The starting design is a 72-residue helical minibinder against a PepSY domain-containing protein from Paenibacillus.

Target: MKKIYLILLMAVSITVIYQLHKPTIREDKAILKAKEYVNVINEKKSTGFHINRVTYCLLDNDTVWNRIIGSRQWTVMVDGVSVEINAYTGEFVRMIFPLDGVITELPK

Starting binder: SEFGIEFSEEEKELIEEVIRTVARKRGEKAAENVVLFIRKNFKMMAYYKDSPRGEEVREYAFDQLRKILAAA

Computed backbone of the complex, before any changes:
């Protein structure tokens, strides 16, 4: 009985250590992905959002808890549009248009 | 404030006017979305606060607010 709790504690500890050291995609890749996602909107919605100006890029939600559960994100500001990207995979999370709403799924 | 940033009275008034105007002209849901966008800009401003780009990022953030107010 005591050995089982020790084994579970070791497994949990190893998992936590692994998650704390899990690498993220690099900033330059996050910027490229953000531009790609804005272009998807331009193509599918026939809009003309500019993609050449990236104002800032931040590894957002970077807390110990979010490292453990794997929920960190890149936030990239592409000419007045905020693009949130999974920090580990580069997958689209959310796009925020200040007056035109929030998109949680890219159009197909 | 909650991001460790001090705002001037003029800056505070602009933030409040943007939220109030968007709520009045576009509705409460739009005002919630604007608050979300504003908070993202303030996170960026806090992140860059002590960097060479700190002033540029602050100016950009408030320029975005002025644009939102004008477009509302």
């Amino acid at each position: 009985m005591k050995k089982i709790y020790l084994i579970l504690l070791m497994a949990v500890s190893i998992t936590v250590i692994y998650q704390l050291h899990k690498p993220t995609i690099r900033e330059d890749k996050a910027i490229l992905k953000a531009k790609e996602y804005v272009n998807v909107i331009n193509e599918k919605k026939s809009t003309g959002f500019h993609i050449n100006r990236v104002t800032y890029c931040l590894l957002d939600n970077d807390t110990v808890w979010n490292r453990i559960i794997g929920s960190r994100q890149w936030t990239v500001m592409v000419d007045g549009v905020s693009v949130e990207i999974n920090a580990y995979t580069g997958e689209f999370v959310r796009m925020i248009f200040p007056l035109d709403g929030v998109i949680t799924e890219l159009p197909k | 404030s909650e991001f460790g940033i001090e705002f001037s009275e003029e800056e505070k008034e602009l933030i409040e006017e943007v939220i109030r105007t968007v709520a009045r002209k576009r509705g409460e849901k739009a005002a919630e979305n604007v608050v979300l966008f504003i908070r993202k800009n303030f996170k960026m401003m806090a992140y860059y606060k002590d960097s060479p780009r700190g002033e540029e990022v602050r100016e950009y953030a408030f320029d975005q607010l002025r644009k939102i107010l004008a477009a509302a």

All structures and binding outcomes here are computer predictions, not measurements.

The binder lays helix 2 across the target's strands. Its Phe37 sits among target Met77, Ile96 and Pro98, its Lys40 and Lys43 pair with acidic side chains, and its Met44 rests on target Tyr56 and Leu58. Helix 3 reaches from target Thr55 to the loop carrying Leu99. Each mutant is compared with the best design so far, which I call the parent.

## Valine 57 to glutamate

This variant is predicted to leave the binder far less able to bind. Val57, in helix 3, lies against target Tyr56, whereas the glutamate mutant cannot be placed reliably. A charge may be costly in that nonpolar contact, but there is no dependable structure to check. Valine stays.

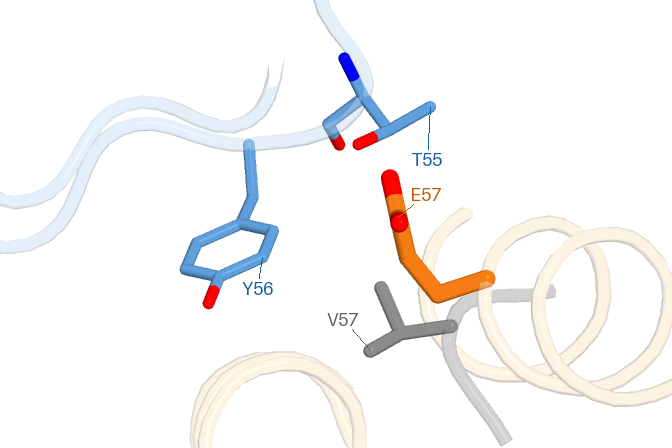
Valine 57 to glutamate, with the old side chain gray, the new one orange, and target Thr55 and Tyr56 blue. In every panel, a dashed line is a polar contact in that particular model; the text goes by what most predictions agree on, which may be fewer bonds.

## Asparagine 33 to aspartate

Aspartate here puts predicted binding above the parent's. In helix 2, Asn33 touches target Val102; Asp33 also reaches Gly101 in the same loop, and binder Lys40 settles against target Glu84. The aspartate forms no salt bridge, so a closer fit may be the reason. Asp33 is carried forward.

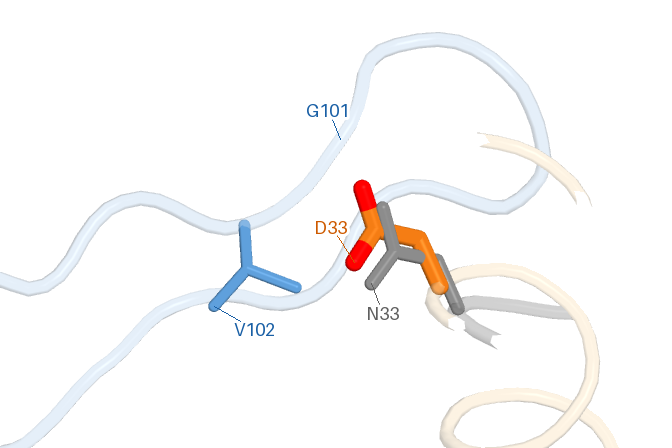
Asparagine 33 to aspartate, beside target Gly101 and Val102.

## Alanine 72 to valine

With valine introduced, the computed affinity rises. Ala72, the binder's last residue, only grazes target Leu99, while valine packs against it. The added hydrophobic surface probably suits that leucine. Elsewhere, binder Phe37 gains target Phe97, and binder Tyr60 loses its hydrogen bond to target Thr55. Val72 joins the parent.

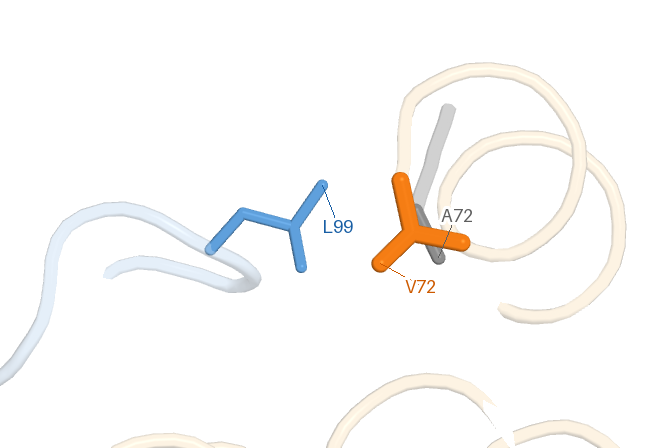
Alanine 72 to valine, next to target Leu99.

## Lysine 40 to histidine

This replacement looks binding-neutral in the prediction. Lys40, in helix 2, forms salt bridges with target Asp60 and Glu84 but lies near the like charge of Arg94. Histidine trades these for hydrogen bonds to target Ser82 and Glu84, and the gains and losses may cancel. Lysine stays.

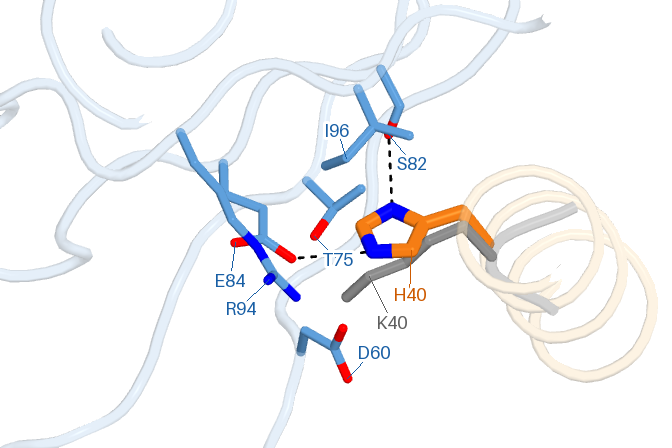
Lysine 40 to histidine, among target Asp60, Ser82, Glu84 and Arg94.

## Phenylalanine 37 to tyrosine

Placed in the parent, tyrosine is predicted to be highly favorable to binding. The ring keeps its seat on target Met77, Gly80, Ile96, Phe97 and Pro98, and adds a hydrogen bond to the Gly80 backbone. Binder Lys40 also gains a hydrogen bond to target Thr75. The new hydroxyl likely anchors an already well-packed ring without sacrificing hydrophobic contact. Tyr37 is kept.

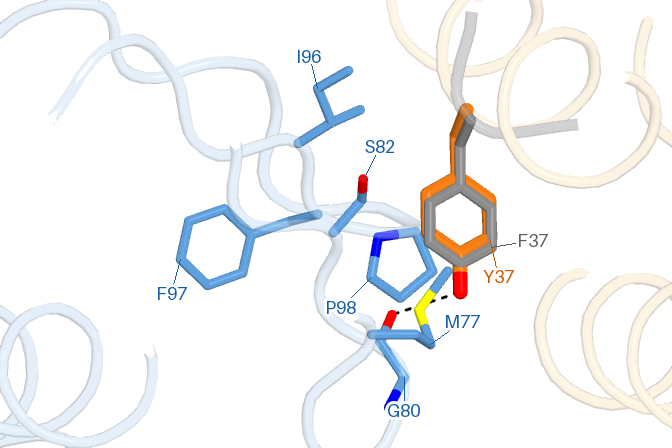
Phenylalanine 37 to tyrosine, with target Met77, Gly80, Ile96 and Pro98.

## Tyrosine 37 to asparagine

The asparagine variant is expected to be much less able to bind. It hydrogen bonds to the backbone of target Gly80 and Ile96, but no longer packs against those residues or Met77. Polar bonds apparently cannot make up for the missing ring. The parent keeps tyrosine.

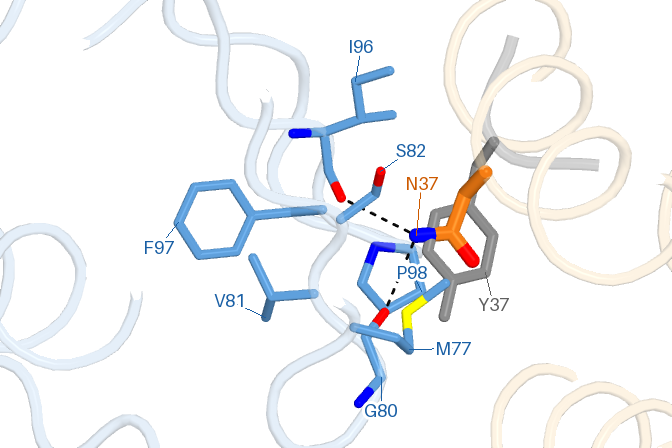
Tyrosine 37 to asparagine, with target Met77, Gly80 and Ile96.

## Lysine 40 to isoleucine

Isoleucine leaves modelled binding flat against the parent. The salt bridges to target Asp60 and Glu84 give way to packing against Ser82 and Ile96. That packing, plus relief from target Arg94's charge, may repay the loss. The replacement is not adopted.

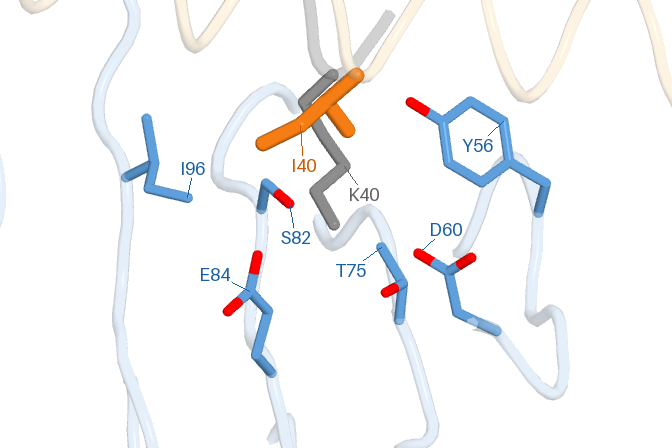
Lysine 40 to isoleucine, near target Asp60, Ser82, Glu84 and Ile96.

## Valine 72 to aspartate

With aspartate at the binder's end, predicted affinity falls. Like the original alanine, it hardly reaches target Leu99, and a new contact between binder Arg26 and that leucine does not rescue the mutant. This supports the idea that position 72 benefits from nonpolar packing. Valine remains.

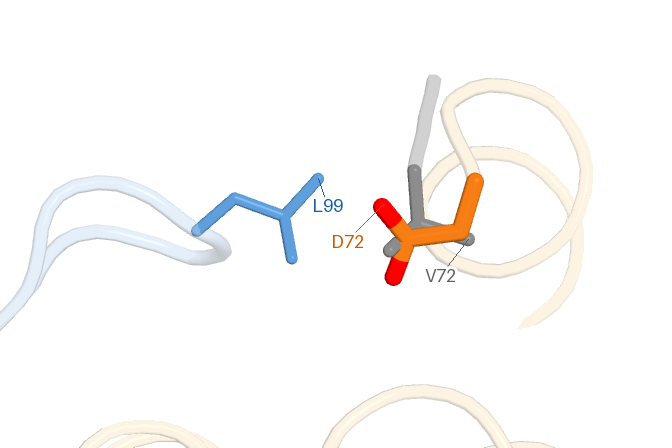
Valine 72 to aspartate, beside target Leu99.

## Tyrosine 60 to valine

The computed verdict on this one is roughly neutral. Tyr60, in helix 3, lies on target Thr55 and Met77 and hydrogen bonds to the Gly80 backbone. Valine touches target Thr55 and Tyr56 instead. This tyrosine seems far more replaceable than Tyr37, though the parent retains it.

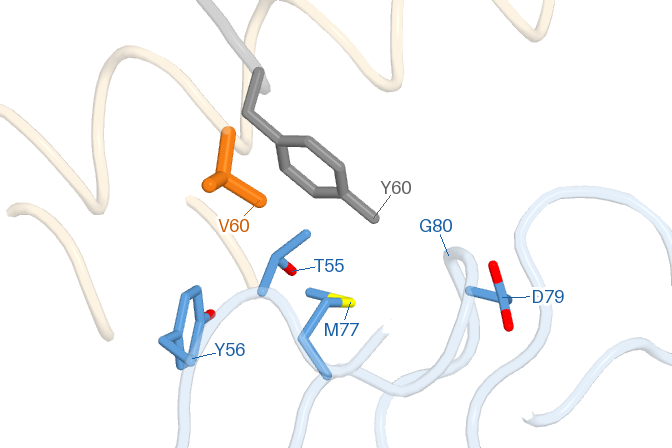
Tyrosine 60 to valine, with target Thr55, Tyr56, Met77 and Gly80.

## Methionine 44 to alanine

Alanine, placed in the parent, appears favorable to predicted binding. Met44 spreads from helix 2 over target Tyr56, Leu58 and Thr75, while alanine touches only Tyr56. Meanwhile, binder Lys40 gains a backbone hydrogen bond to target Tyr56 and contact with Ile96. My reading is that less bulk lets the helix sit closer to the strands. Ala44 goes forward.

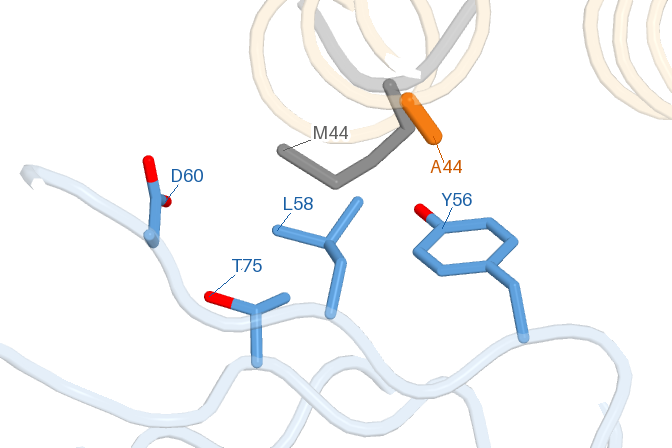
Methionine 44 to alanine, facing target Tyr56, Leu58 and Thr75.

## Lysine 43 to histidine

This variant is predicted to leave the binder about as able to bind as before. Lys43, in helix 2, makes a salt bridge with target Asp60 and a hydrogen bond to Asn61. Histidine hydrogen bonds to target Asp60 and leans on Leu58, apparently a fair exchange. The parent is unchanged.

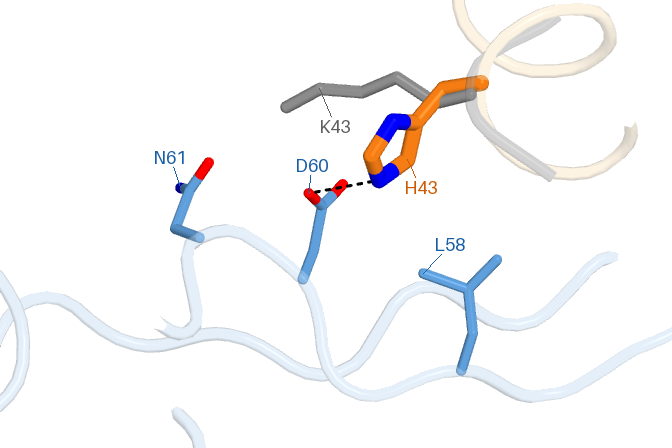
Lysine 43 to histidine, near target Leu58, Asp60 and Asn61.

## Valine 18 to alanine

Alanine here keeps computed binding level with the parent's. Neither side chain at this helix 1 position makes lasting contact with the target, which probably explains the indifference. Val18 stays.

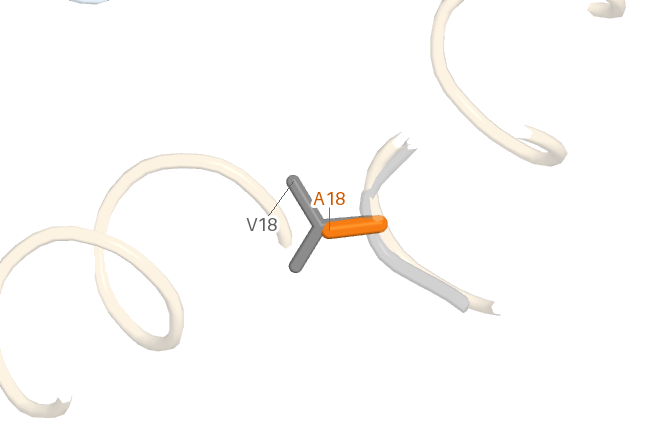
Valine 18 to alanine, with no target residue close enough to draw.

## Tyrosine 37 to arginine

With arginine introduced, modelled affinity falls steeply. It keeps most of tyrosine's partners, including the hydrogen bond to target Gly80, and adds one to the Ile96 backbone. However, it loses target Phe97, while binder Ile68 and Val72 come off target Pro98 and Leu99, respectively. A flexible, charged chain is probably a poor substitute for a ring on this largely hydrophobic patch. Tyrosine is retained.

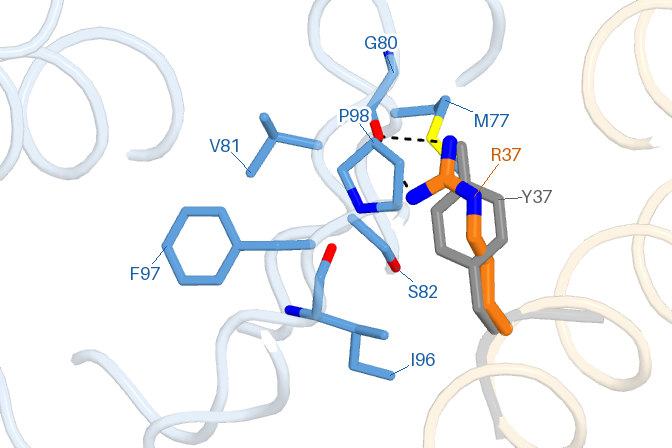
Tyrosine 37 to arginine, among target Met77, Gly80, Ile96 and Phe97.

## Glutamine 64 to phenylalanine

This replacement seems to hurt predicted binding badly. Gln64, in helix 3, just brushes target Gly80. Phenylalanine packs against target Pro98, and binder Asp33 loses target Gly101. The contacts do not explain so large a drop, although crowding near binder Tyr37 is possible. Glutamine stays.

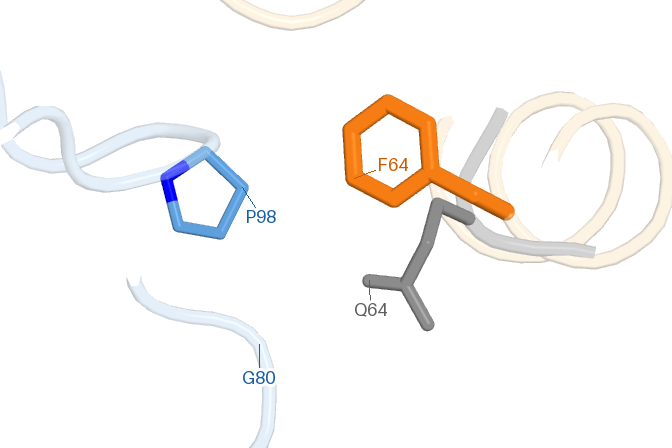
Glutamine 64 to phenylalanine, beside target Gly80 and Pro98.

## Alanine 44 to phenylalanine

In the parent, phenylalanine is computed to be strongly unfavorable to binding. The ring reaches beyond target Tyr56 to Leu58, Thr75 and Met77. Yet binder Lys40 loses its backbone hydrogen bond to target Tyr56, and binder Tyr60 leaves target Met77. As with methionine, bulk may prop the helix away, so touching more of the target need not help. Alanine remains.

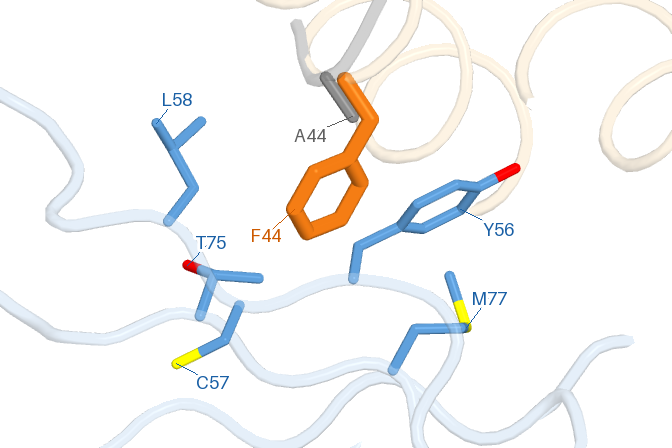
Alanine 44 to phenylalanine, with target Tyr56, Leu58, Thr75 and Met77.

## Asparagine 41 to leucine

The leucine variant is expected to bind about as well as the parent. Asn41, in helix 2, hydrogen bonds to target Tyr56, while leucine only skims Tyr56 and Met77. Binder Lys40's backbone hydrogen bond also disappears, suggesting that this bond alone does not explain the results at position 44. Asparagine is kept.

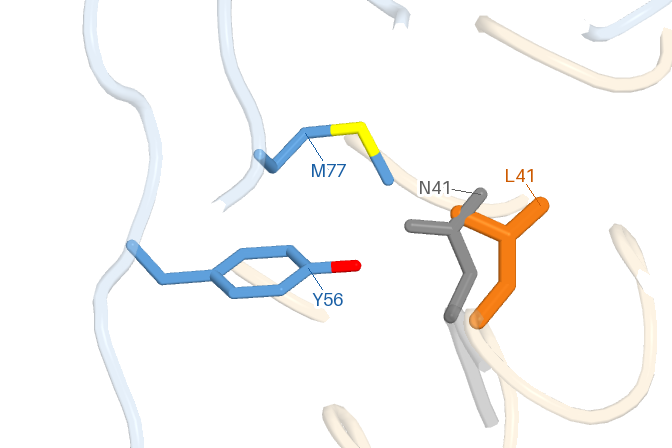
Asparagine 41 to leucine, near target Tyr56 and Met77.

## Lysine 40 to phenylalanine

Phenylalanine sends predicted binding far below the parent's. It still touches target Glu84 and Ile96, but the salt bridges go, as does binder Lys43's hydrogen bond to target Asn61. Isoleucine lost those too without harm, albeit in an earlier parent, so the likelier problem is a large nonpolar ring among charged neighbors. Lysine stays.

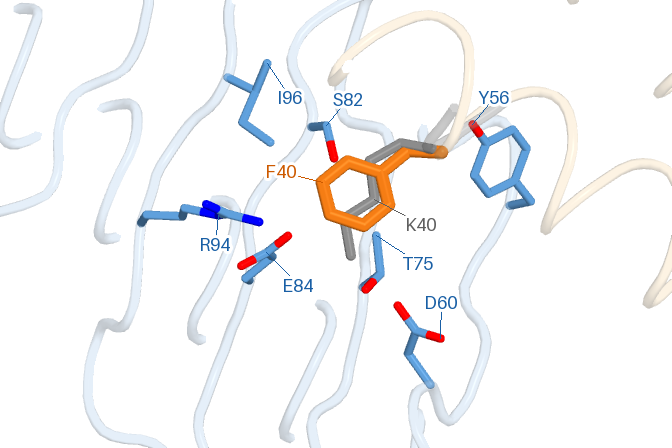
Lysine 40 to phenylalanine, among target Asp60, Glu84, Arg94 and Ile96.

## What the target wants

The best design carries Asp33, Tyr37, Ala44 and Val72. It has a confidently modelled interface and is predicted to bind far better than the starting design.

Final binder: SEFGIEFSEEEKELIEEVIRTVARKRGEKAAEDVVLYIRKNFKAMAYYKDSPRGEEVREYAFDQLRKILAAV

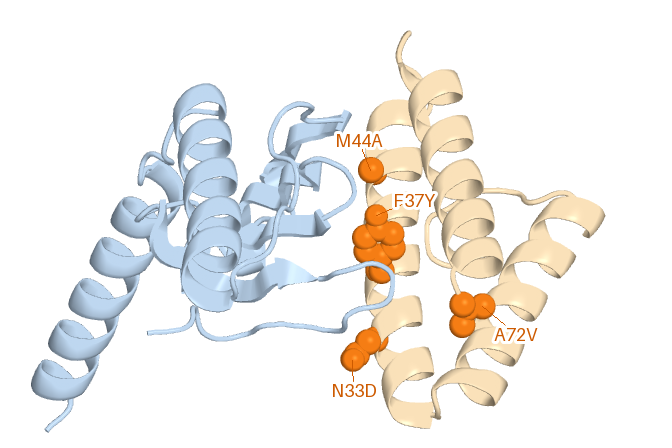
The final complex, with the target pale blue, the binder pale orange and the changed side chains as orange spheres.

The predictions favor an interface carried by the binder's helix 2. Above all, they favor tyrosine at 37, with its ring on the patch around target Met77 and Ile96 and a hydrogen bond to the Gly80 backbone. They also favor a small side chain at 44 over target Tyr56, aspartate at 33 beside target Gly101 and Val102, and a hydrophobic residue at 72 large enough to reach target Leu99.

Binder position 40 accepts lysine, histidine or isoleucine, and positions 18, 41, 43 and 60 each tolerate the replacement tried. The predictions argue against trading the ring at 37 for a polar or charged chain, placing acidic residues at 57 or 72, and putting phenylalanine at 40, 44 or 64.